The target is a bacterial DUF4242 domain-containing protein.

Target sequence: MPTYVIEREINGIGDSSAEQLKAISQSSCNVLNKFGSDIKWNHSYVTGDKIYCVYDAPSEELIREHARQGGFPANSISKVASIISPATAE

Starting minibinder: SLLREAMRVLEEAEREWERKGREDGMGTILQMLRTQLENAEGQSDEYISAVKSLIEAILRELQ

Modelled complex:
């Protein structure tokens, strides 16, 4: 199943409290329950004004439908072609 | 109804956010939660209650 990186612009999200981040995470899980095993949330990186979400899904369209159902910004959706690291230099 | 109660708390949180003149990502989060309540038709009471609880946590932080 393909992996996608979704960029979500949320001004000041990096200053969120632990309670707020827990609330956002619970919101994400609630919406994901509508999709069962068709979408898998792996994790997200929260930066100053943007969240980079890493999802497994069968298509970009399902990622967009998930975003519509939850009201999540989906400013950019990128299909992961490959993952590189120091290990790939060996 | 539980949905009407959740909408009232959301509207209070939106008013408080606007009253304080904030322009931060909390507005985006409130809009997310509004969308989730607007899509709540046919959802369980557990779903709506969870969204309401998140709004209440935000309202406490705004106050």
């Amino acid at each position: 199943m393909p992996t996608y990186v979704i960029e979500r612009e949320i001004n000041g999200i990096g200053d969120s409290s632990a309670e707020q981040l827990k609330a956002i995470s619970q919101s994400s899980c609630n919406v994901l329950n509508k999709f069962g095993s068709d979408i898998k949330w792996n994790h997200s990186y929260v930066t100053g004004d943007k969240i980079y979400c890493v999802y497994d899904a069968p298509s970009e369209e399902l990622i967009r439908e998930h975003a519509r159902q939850g009201g999540f910004p989906a400013n950019s959706i990128s299909k992961v072609a490959s993952i590189i690291s120091p290990a790939t230099a060996e | 109804s539980l949905l009407r109660e959740a909408m009232r708390v959301l509207e209070e949180a939106e008013r408080e956010w606007e009253r304080k003149g904030r322009e931060d990502g909390m507005g985006t989060i409130l809009q997310m939660l509004r969308t989730q309540l607007e899509n709540a038709e046919g959802q369980s009471d557990e779903y709506i209650s969870a969204v309401k609880s998140l709004i209440e946590a935000i309202l406490r932080e705004l106050q």

Binding is judged here from the interfaces of predicted complexes, so structures and outcomes alike are computed rather than measured.

The first candidate changes binder isoleucine 58 to methionine, and it ranks higher than the starting design. Ile58, in helix 3, has no consistent contact with the target, whereas Met58 lies against target Glu19, Gln20 and Ala23. The longer, unbranched side chain probably reaches a surface that isoleucine cannot. Binder Ile29 also picks up target Gln20, although a few contacts elsewhere disappear. This candidate becomes the baseline.

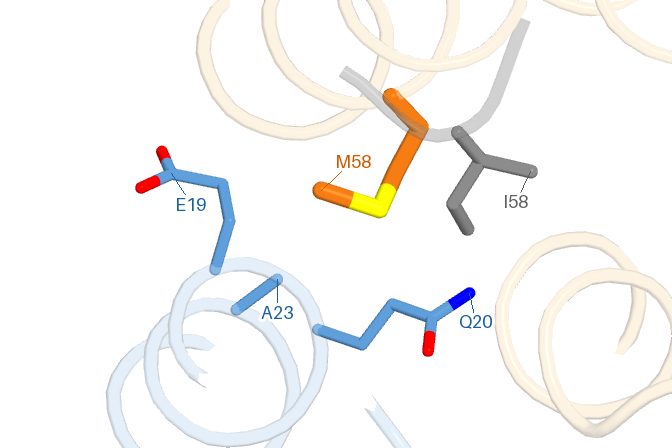
Isoleucine 58 to methionine, with the old side chain in gray, the new one in orange and target Glu19, Gln20 and Ala23 in blue. Throughout, dashed lines are the polar contacts of just the one model drawn; a bond that most other predictions lack is treated as absent in the text.

Mutating alanine 50 to glutamate, also in helix 3, leaves the ranking about the same. Ala50 only grazes target Asn30, and Glu50 makes fuller contact with it, but that extra touch appears to add little. The baseline keeps Ala50.

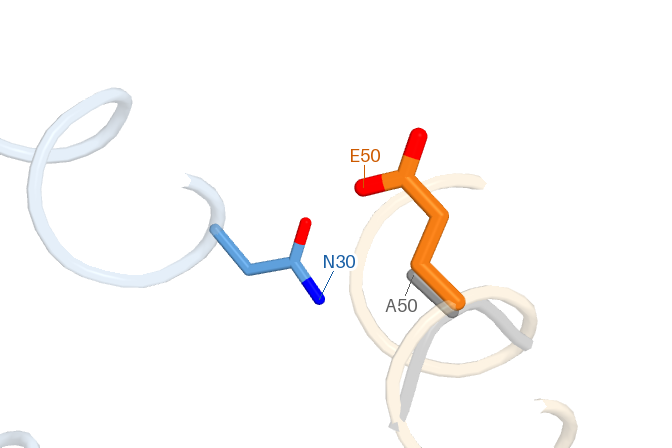
Alanine 50 to glutamate, beside target Asn30.

The next candidate combines methionine 58 to valine with glutamate 61 to glutamine, and comes out far behind in the prediction. Short Val58 loses methionine's contacts with target Glu19, Gln20 and Ala23. One turn along helix 3, Glu61 hydrogen-bonds to target Ser17 and rests against Gln20, while Gln61 merely brushes Glu19 and Gln20. This end of the helix seems to lose its hold, though the cost cannot be divided between the mutations. Neither is kept.

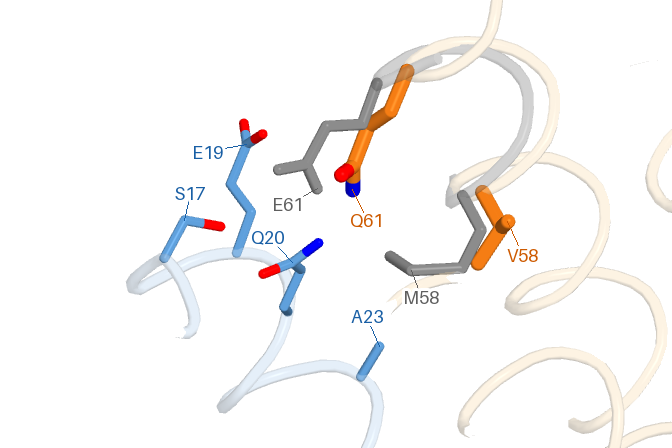
Methionine 58 to valine and glutamate 61 to glutamine, with target Ser17, Glu19, Gln20 and Ala23.

In helix 2, methionine 26 to asparagine gives a poorer predicted binder. Packing against target Gln20 is exchanged for a hydrogen bond to the same residue. Meanwhile, binder Met58 loses target Glu19 and Gln20, and binder Asn39 loses a backbone hydrogen bond to target Lys34. Asparagine is a weak helix former and may shift how the binder sits. Met26 stays.

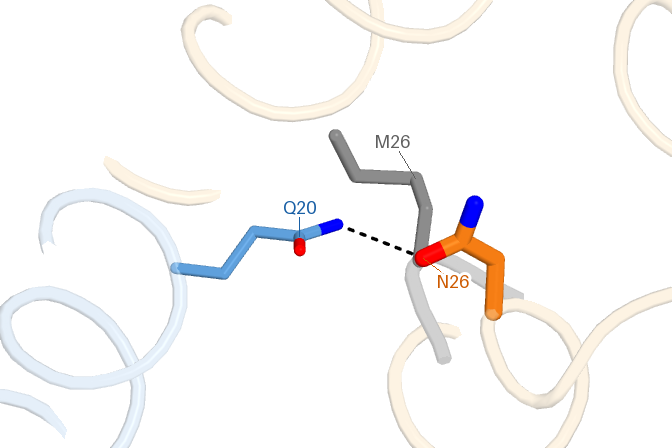
Methionine 26 to asparagine, next to target Gln20.

Pairing glutamine 43 to glutamate with leucine 54 to isoleucine puts the design ahead in the prediction. Loop residue 43 already lies against target Lys34, and its new negative charge adds a salt bridge. In helix 3, Ile54 covers the same target residues as leucine: Ala23, Gln26 and Ser27. Binder Glu61 also gains a hydrogen bond to target Gln20. The charge pair is an appealing explanation, but neither mutation is tested alone. Both enter the baseline.

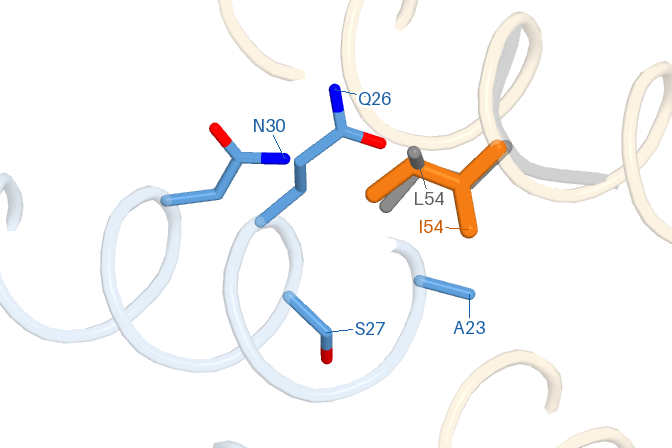
Leucine 54 to isoleucine, with target Ala23, Gln26, Ser27 and Asn30.

With aspartate 24 to proline, the candidate ranks higher. Asp24 hardly reaches target Asn11, and Pro24 has no regular partner, so direct contacts do not explain the gain. The position is at the start of helix 2, where proline's constrained backbone is often well tolerated and may help set the local shape. Neighboring Glu23 gains a hydrogen bond to target Gln20, while binder Met26 and Met58 lose some packing. Pro24 is carried forward.

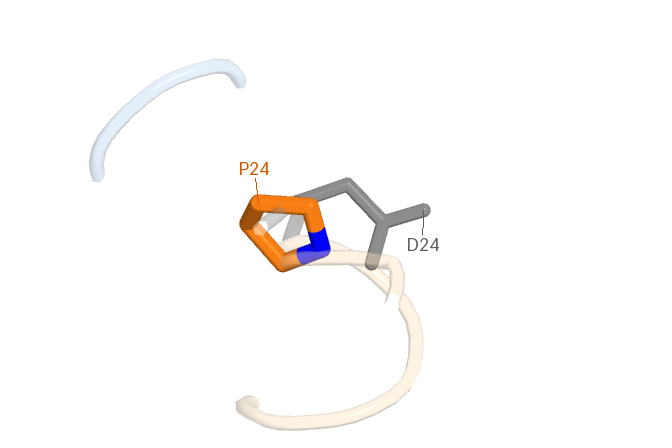
Aspartate 24 to proline, with no target residue near enough to be drawn.

Changing the adjacent glycine 25 to asparagine makes a better predicted binder. Gly25 has only a glancing contact with target Gln20, whereas Asn25 hydrogen-bonds to the backbone of target Gly12. Having a side chain here plausibly lets the start of helix 2 engage the target's loop. The baseline now includes Asn25.

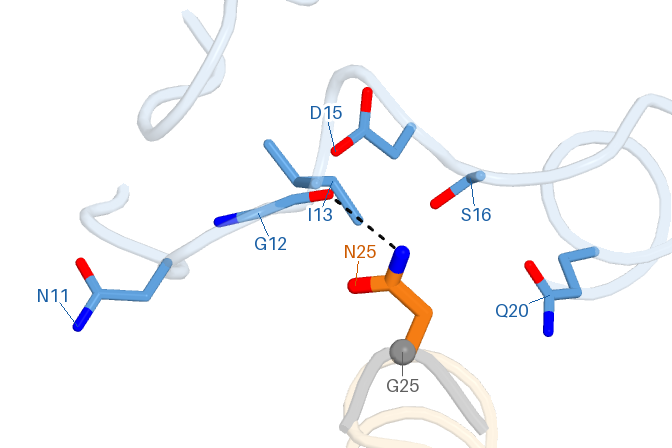
Glycine 25 to asparagine, among target Asn11, Gly12, Ile13, Asp15, Ser16 and Gln20.

A candidate carrying methionine 32 to glutamine and isoleucine 54 to tyrosine ranks far lower. In the baseline, Met32 in helix 2 sits against target Phe72, and Ile54 meets target Ala23, Gln26 and Ser27. The mutant cannot be placed reliably on the target, so its contacts are unknown. A polar amide may suit the phenylalanine poorly, tyrosine may be too large for the space at 54, or both. The pair is dropped.

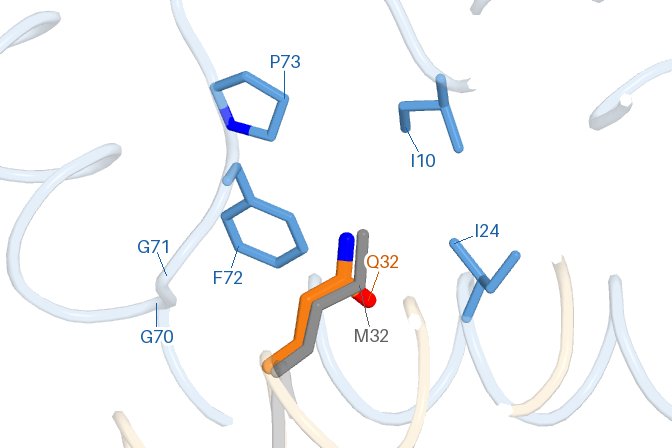
Methionine 32 to glutamine, with target Ile10, Ile24, Gly70, Gly71, Phe72 and Pro73.

Glutamate 23 to threonine together with glutamine 36 to phenylalanine yields a much poorer predicted binder. Thr23, in the loop, gives up the hydrogen bond to target Gln20. In helix 2, Gln36 touches target Val31 and Gly70 and hydrogen-bonds to the Gly70 backbone; Phe36 loses that bond and lies against Ser27, Asn30 and Val31. Binder Asn39 also loses its bonds to the backbone of target Arg68 and Gln69. Losing these polar links could account for the drop, and neither mutation is retained.

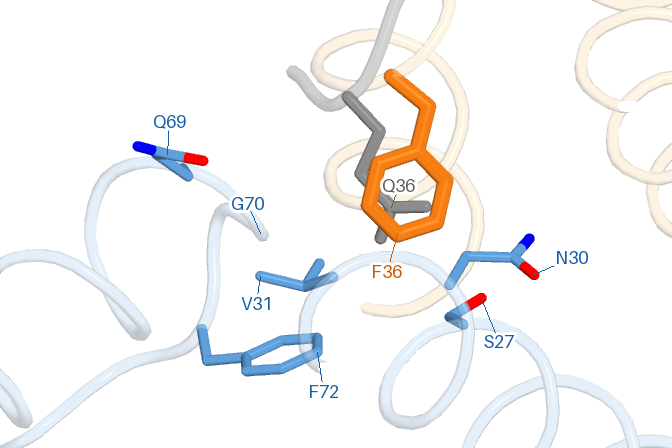
Glutamine 36 to phenylalanine, near target Ser27, Asn30, Val31, Gln69, Gly70 and Phe72.

In helix 3, tyrosine 47 to tryptophan plus isoleucine 54 to methionine comes out behind in the prediction. Trp47 preserves tyrosine's contacts with target Asn30 and Lys34 and adds a hydrogen bond to the Asn30 backbone. Met54 keeps target Gln26 and Ser27 but trades Ala23 for Asn30, and binder Glu23 loses its bond to target Gln20. The new side chains may seat the helix less well, though either could be responsible. The baseline is unchanged.

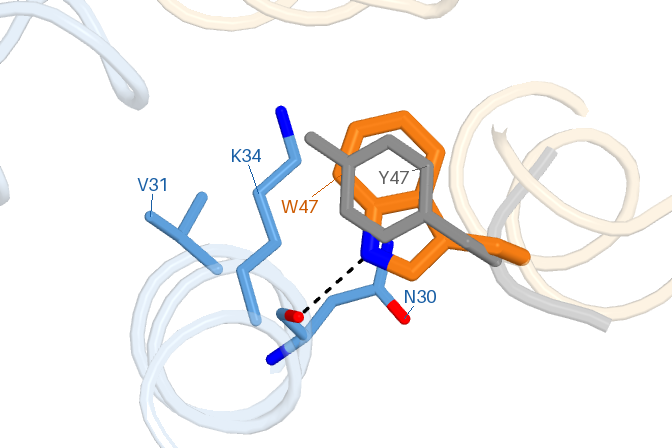
Tyrosine 47 to tryptophan, alongside target Asn30, Val31 and Lys34.

On its own, glutamine 36 to leucine ranks lower. Leu36 still meets target Val31 and Gly70, and touches Ser27 too, but its side chain cannot hydrogen-bond to the Gly70 backbone. Binder Asn39, Tyr47 and Ile54 lose interactions as well. Both leucine and phenylalanine lack the amide, which suggests that nonpolar packing is no substitute for it here. Gln36 remains.

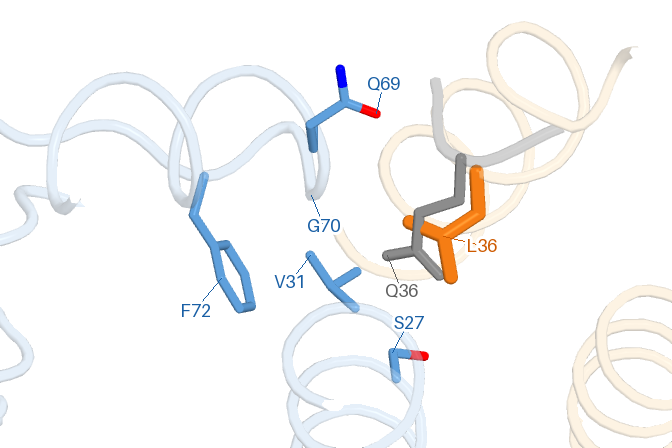
Glutamine 36 to leucine, with target Ser27, Val31, Gln69, Gly70 and Phe72.

Switching glutamate 61 to phenylalanine comes out about level with the baseline. Glu61 lies against target Glu19, putting like charges close together. Phe61 removes that pairing and spreads over target Ser17, Glu19 and Gln20. The exchange looks favorable chemically, so the flat result suggests that the repulsion costs little. Glu61 is kept.

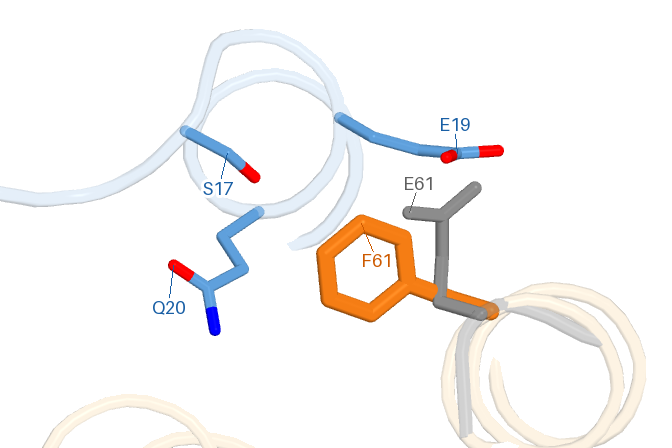
Glutamate 61 to phenylalanine, beside target Ser17, Glu19 and Gln20.

The mutation of isoleucine 29 to arginine falls far behind in the prediction. From helix 2, Ile29 nestles against target Gln20 and Ile24. With arginine, the prediction gives no dependable arrangement of the complex, so there are no new contacts to interpret. A long, charged side chain is probably hard to accommodate against the nonpolar Ile24. The baseline retains Ile29.

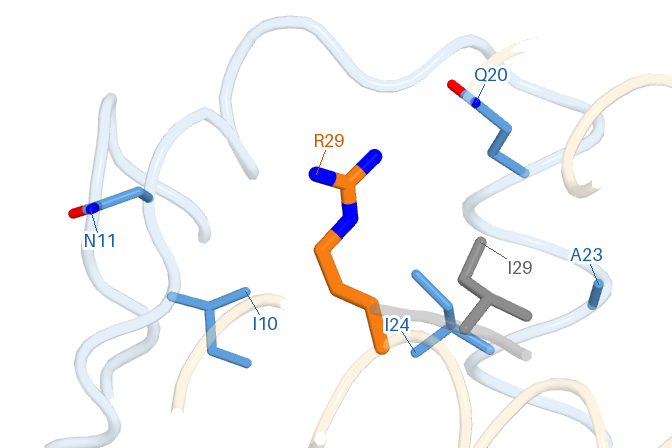
Isoleucine 29 to arginine, with target Ile10, Asn11, Gln20, Ala23 and Ile24.

Combining asparagine 25 to valine with asparagine 39 to leucine, both in helix 2, produces a better predicted binder. Val25 replaces the hydrogen bond to target Gly12 with packing against Gly12, Ile13 and Gln20. Leu39 stays against target Gln69 but gives up the bonds to the Arg68 and Gln69 backbone. Binder Met58 also regains target Glu19 and Gln20. Nonpolar contact may outweigh the lost bonds, and leucine favors a helix more than asparagine does, but the credit belongs to the pair. Both join the baseline.

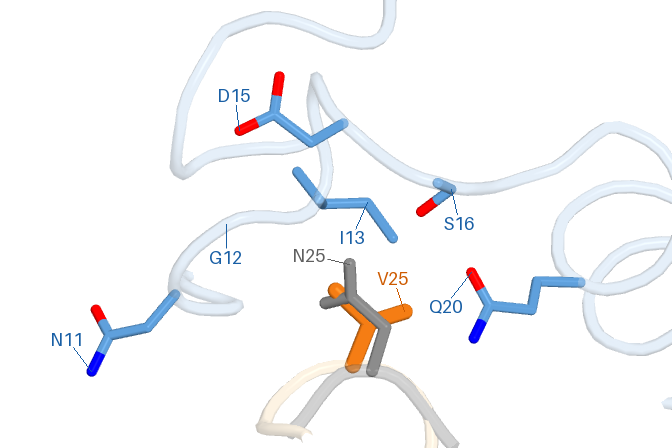
Asparagine 25 to valine, among target Asn11, Gly12, Ile13, Asp15, Ser16 and Gln20.

The candidate with isoleucine 29 to histidine ranks lower. His29 keeps target Ile24, exchanges Gln20 for Ala23 and forms a hydrogen bond to Ser27. At the same time, binder Ile54 loses target Ala23, and binder Met58 loses target Glu19 and Gln20. Taken with the arginine result, this points to a preference for a compact aliphatic side chain, even when a polar one finds a partner. Histidine is not adopted.

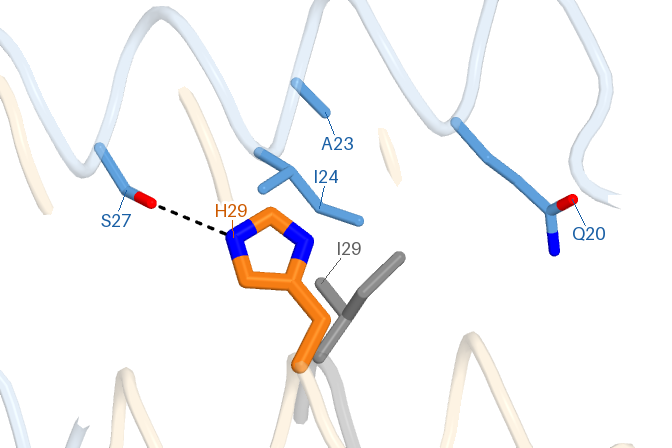
Isoleucine 29 to histidine, near target Gln20, Ala23, Ile24 and Ser27.

Changing threonine 28 to glutamate in helix 2 makes no real difference to the ranking. Either residue rests against target Ile10, and binder Met32 also reaches Ile10 in the mutant. Glutamate's methylene groups can presumably supply the contact that threonine makes. Thr28 stays in the baseline.

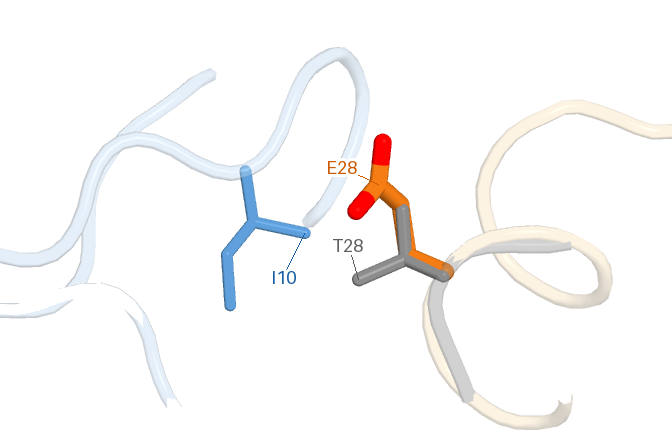
Threonine 28 to glutamate, next to target Ile10.

Glutamate 61 to tyrosine roughly ties with the baseline. Tyr61 preserves the hydrogen bond to target Ser17 and the contact with Glu19, and adds packing against Ser17 and Gln20. Binder Met58, however, loses target Glu19 and Gln20, so the ring may simply take over surface that was already covered. The mutation is not kept.

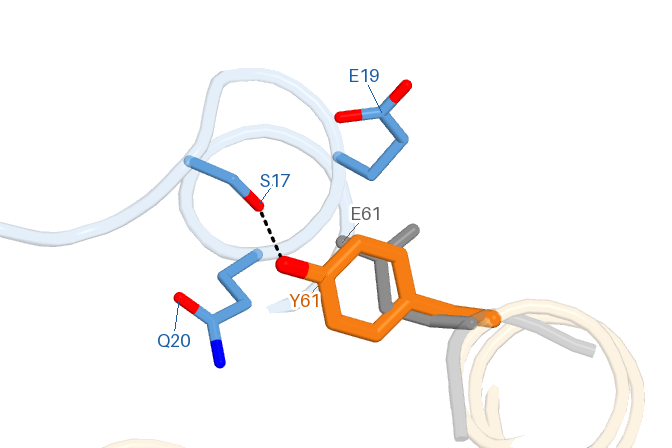
Glutamate 61 to tyrosine, with target Ser17, Glu19 and Gln20.

With methionine 26 to threonine, the ranking is essentially unchanged. Met26 only skims target Gln20 in this baseline, and Thr26 hydrogen-bonds to it, while binder Met58 loses packing and binder Glu61 loses its bond to target Ser17. Asparagine also bonds to Gln20 yet ranks lower, in a baseline where Met26 has more contact to give up. Neither polar replacement brings a net gain, and Met26 remains.

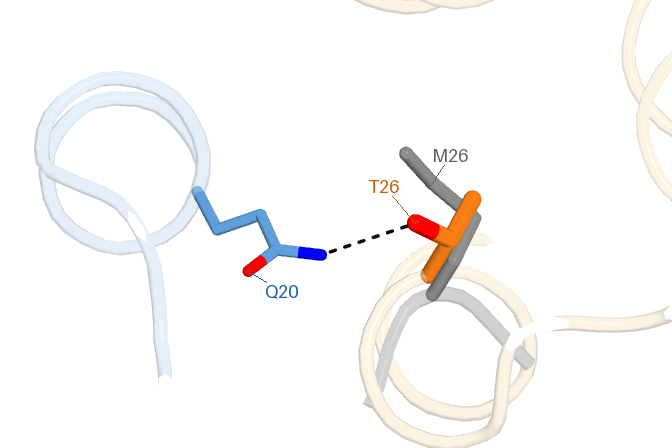
Methionine 26 to threonine, beside target Gln20.

The best design overall is the candidate that introduces Val25 and Leu39, which also carries Pro24, Glu43, Ile54 and Met58. It ranks far higher than the starting design, and its interface is predicted with confidence.

Final sequence: SLLREAMRVLEEAEREWERKGREPVMGTILQMLRTQLELAEGESDEYISAVKSIIEAMLRELQ

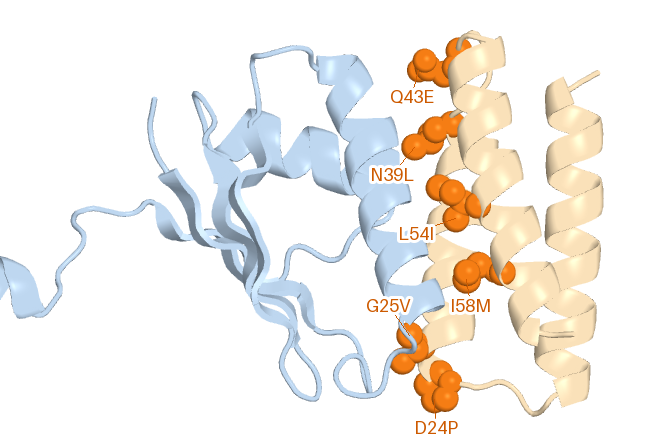
The whole final complex, with the target in pale blue, the binder in pale orange and side chains that differ from the start as orange spheres.

Against this target, the predictions favor aliphatic side chains along binder helices 2 and 3, supported by a few well-placed polar groups. In helix 2, that means Val25 against target Gly12 and Ile13, Ile29 against Gln20 and Ile24, Met32 against Phe72, and Leu39 against Gln69. Proline is favored at position 24, and position 36 does best with glutamine, whose amide bonds to target Ser27 and the Gly70 backbone. In helix 3, the favored arrangement places Tyr47 against target Asn30 and Lys34, Ile54 over Ala23, Gln26 and Ser27, and a long, flexible Met58 near Glu19, Gln20 and Ala23. From the binder's loops, Glu23 hydrogen-bonds to target Gln20 and Glu43 pairs with target Lys34. The preferences at 23, 32, 39, 43, 47 and 54, and for valine at 25, rest on paired mutations and are less certain.

The substitutions tried alone at binder positions 28, 50 and 61 make little difference. The predictions argue against charged or polar residues at 29, nonpolar replacements at 36 and asparagine at 26, and more tentatively against a short side chain at 58, a polar one at 32 or a bulky one at 54. An added hydrogen bond is best judged alongside the packing that is lost around it.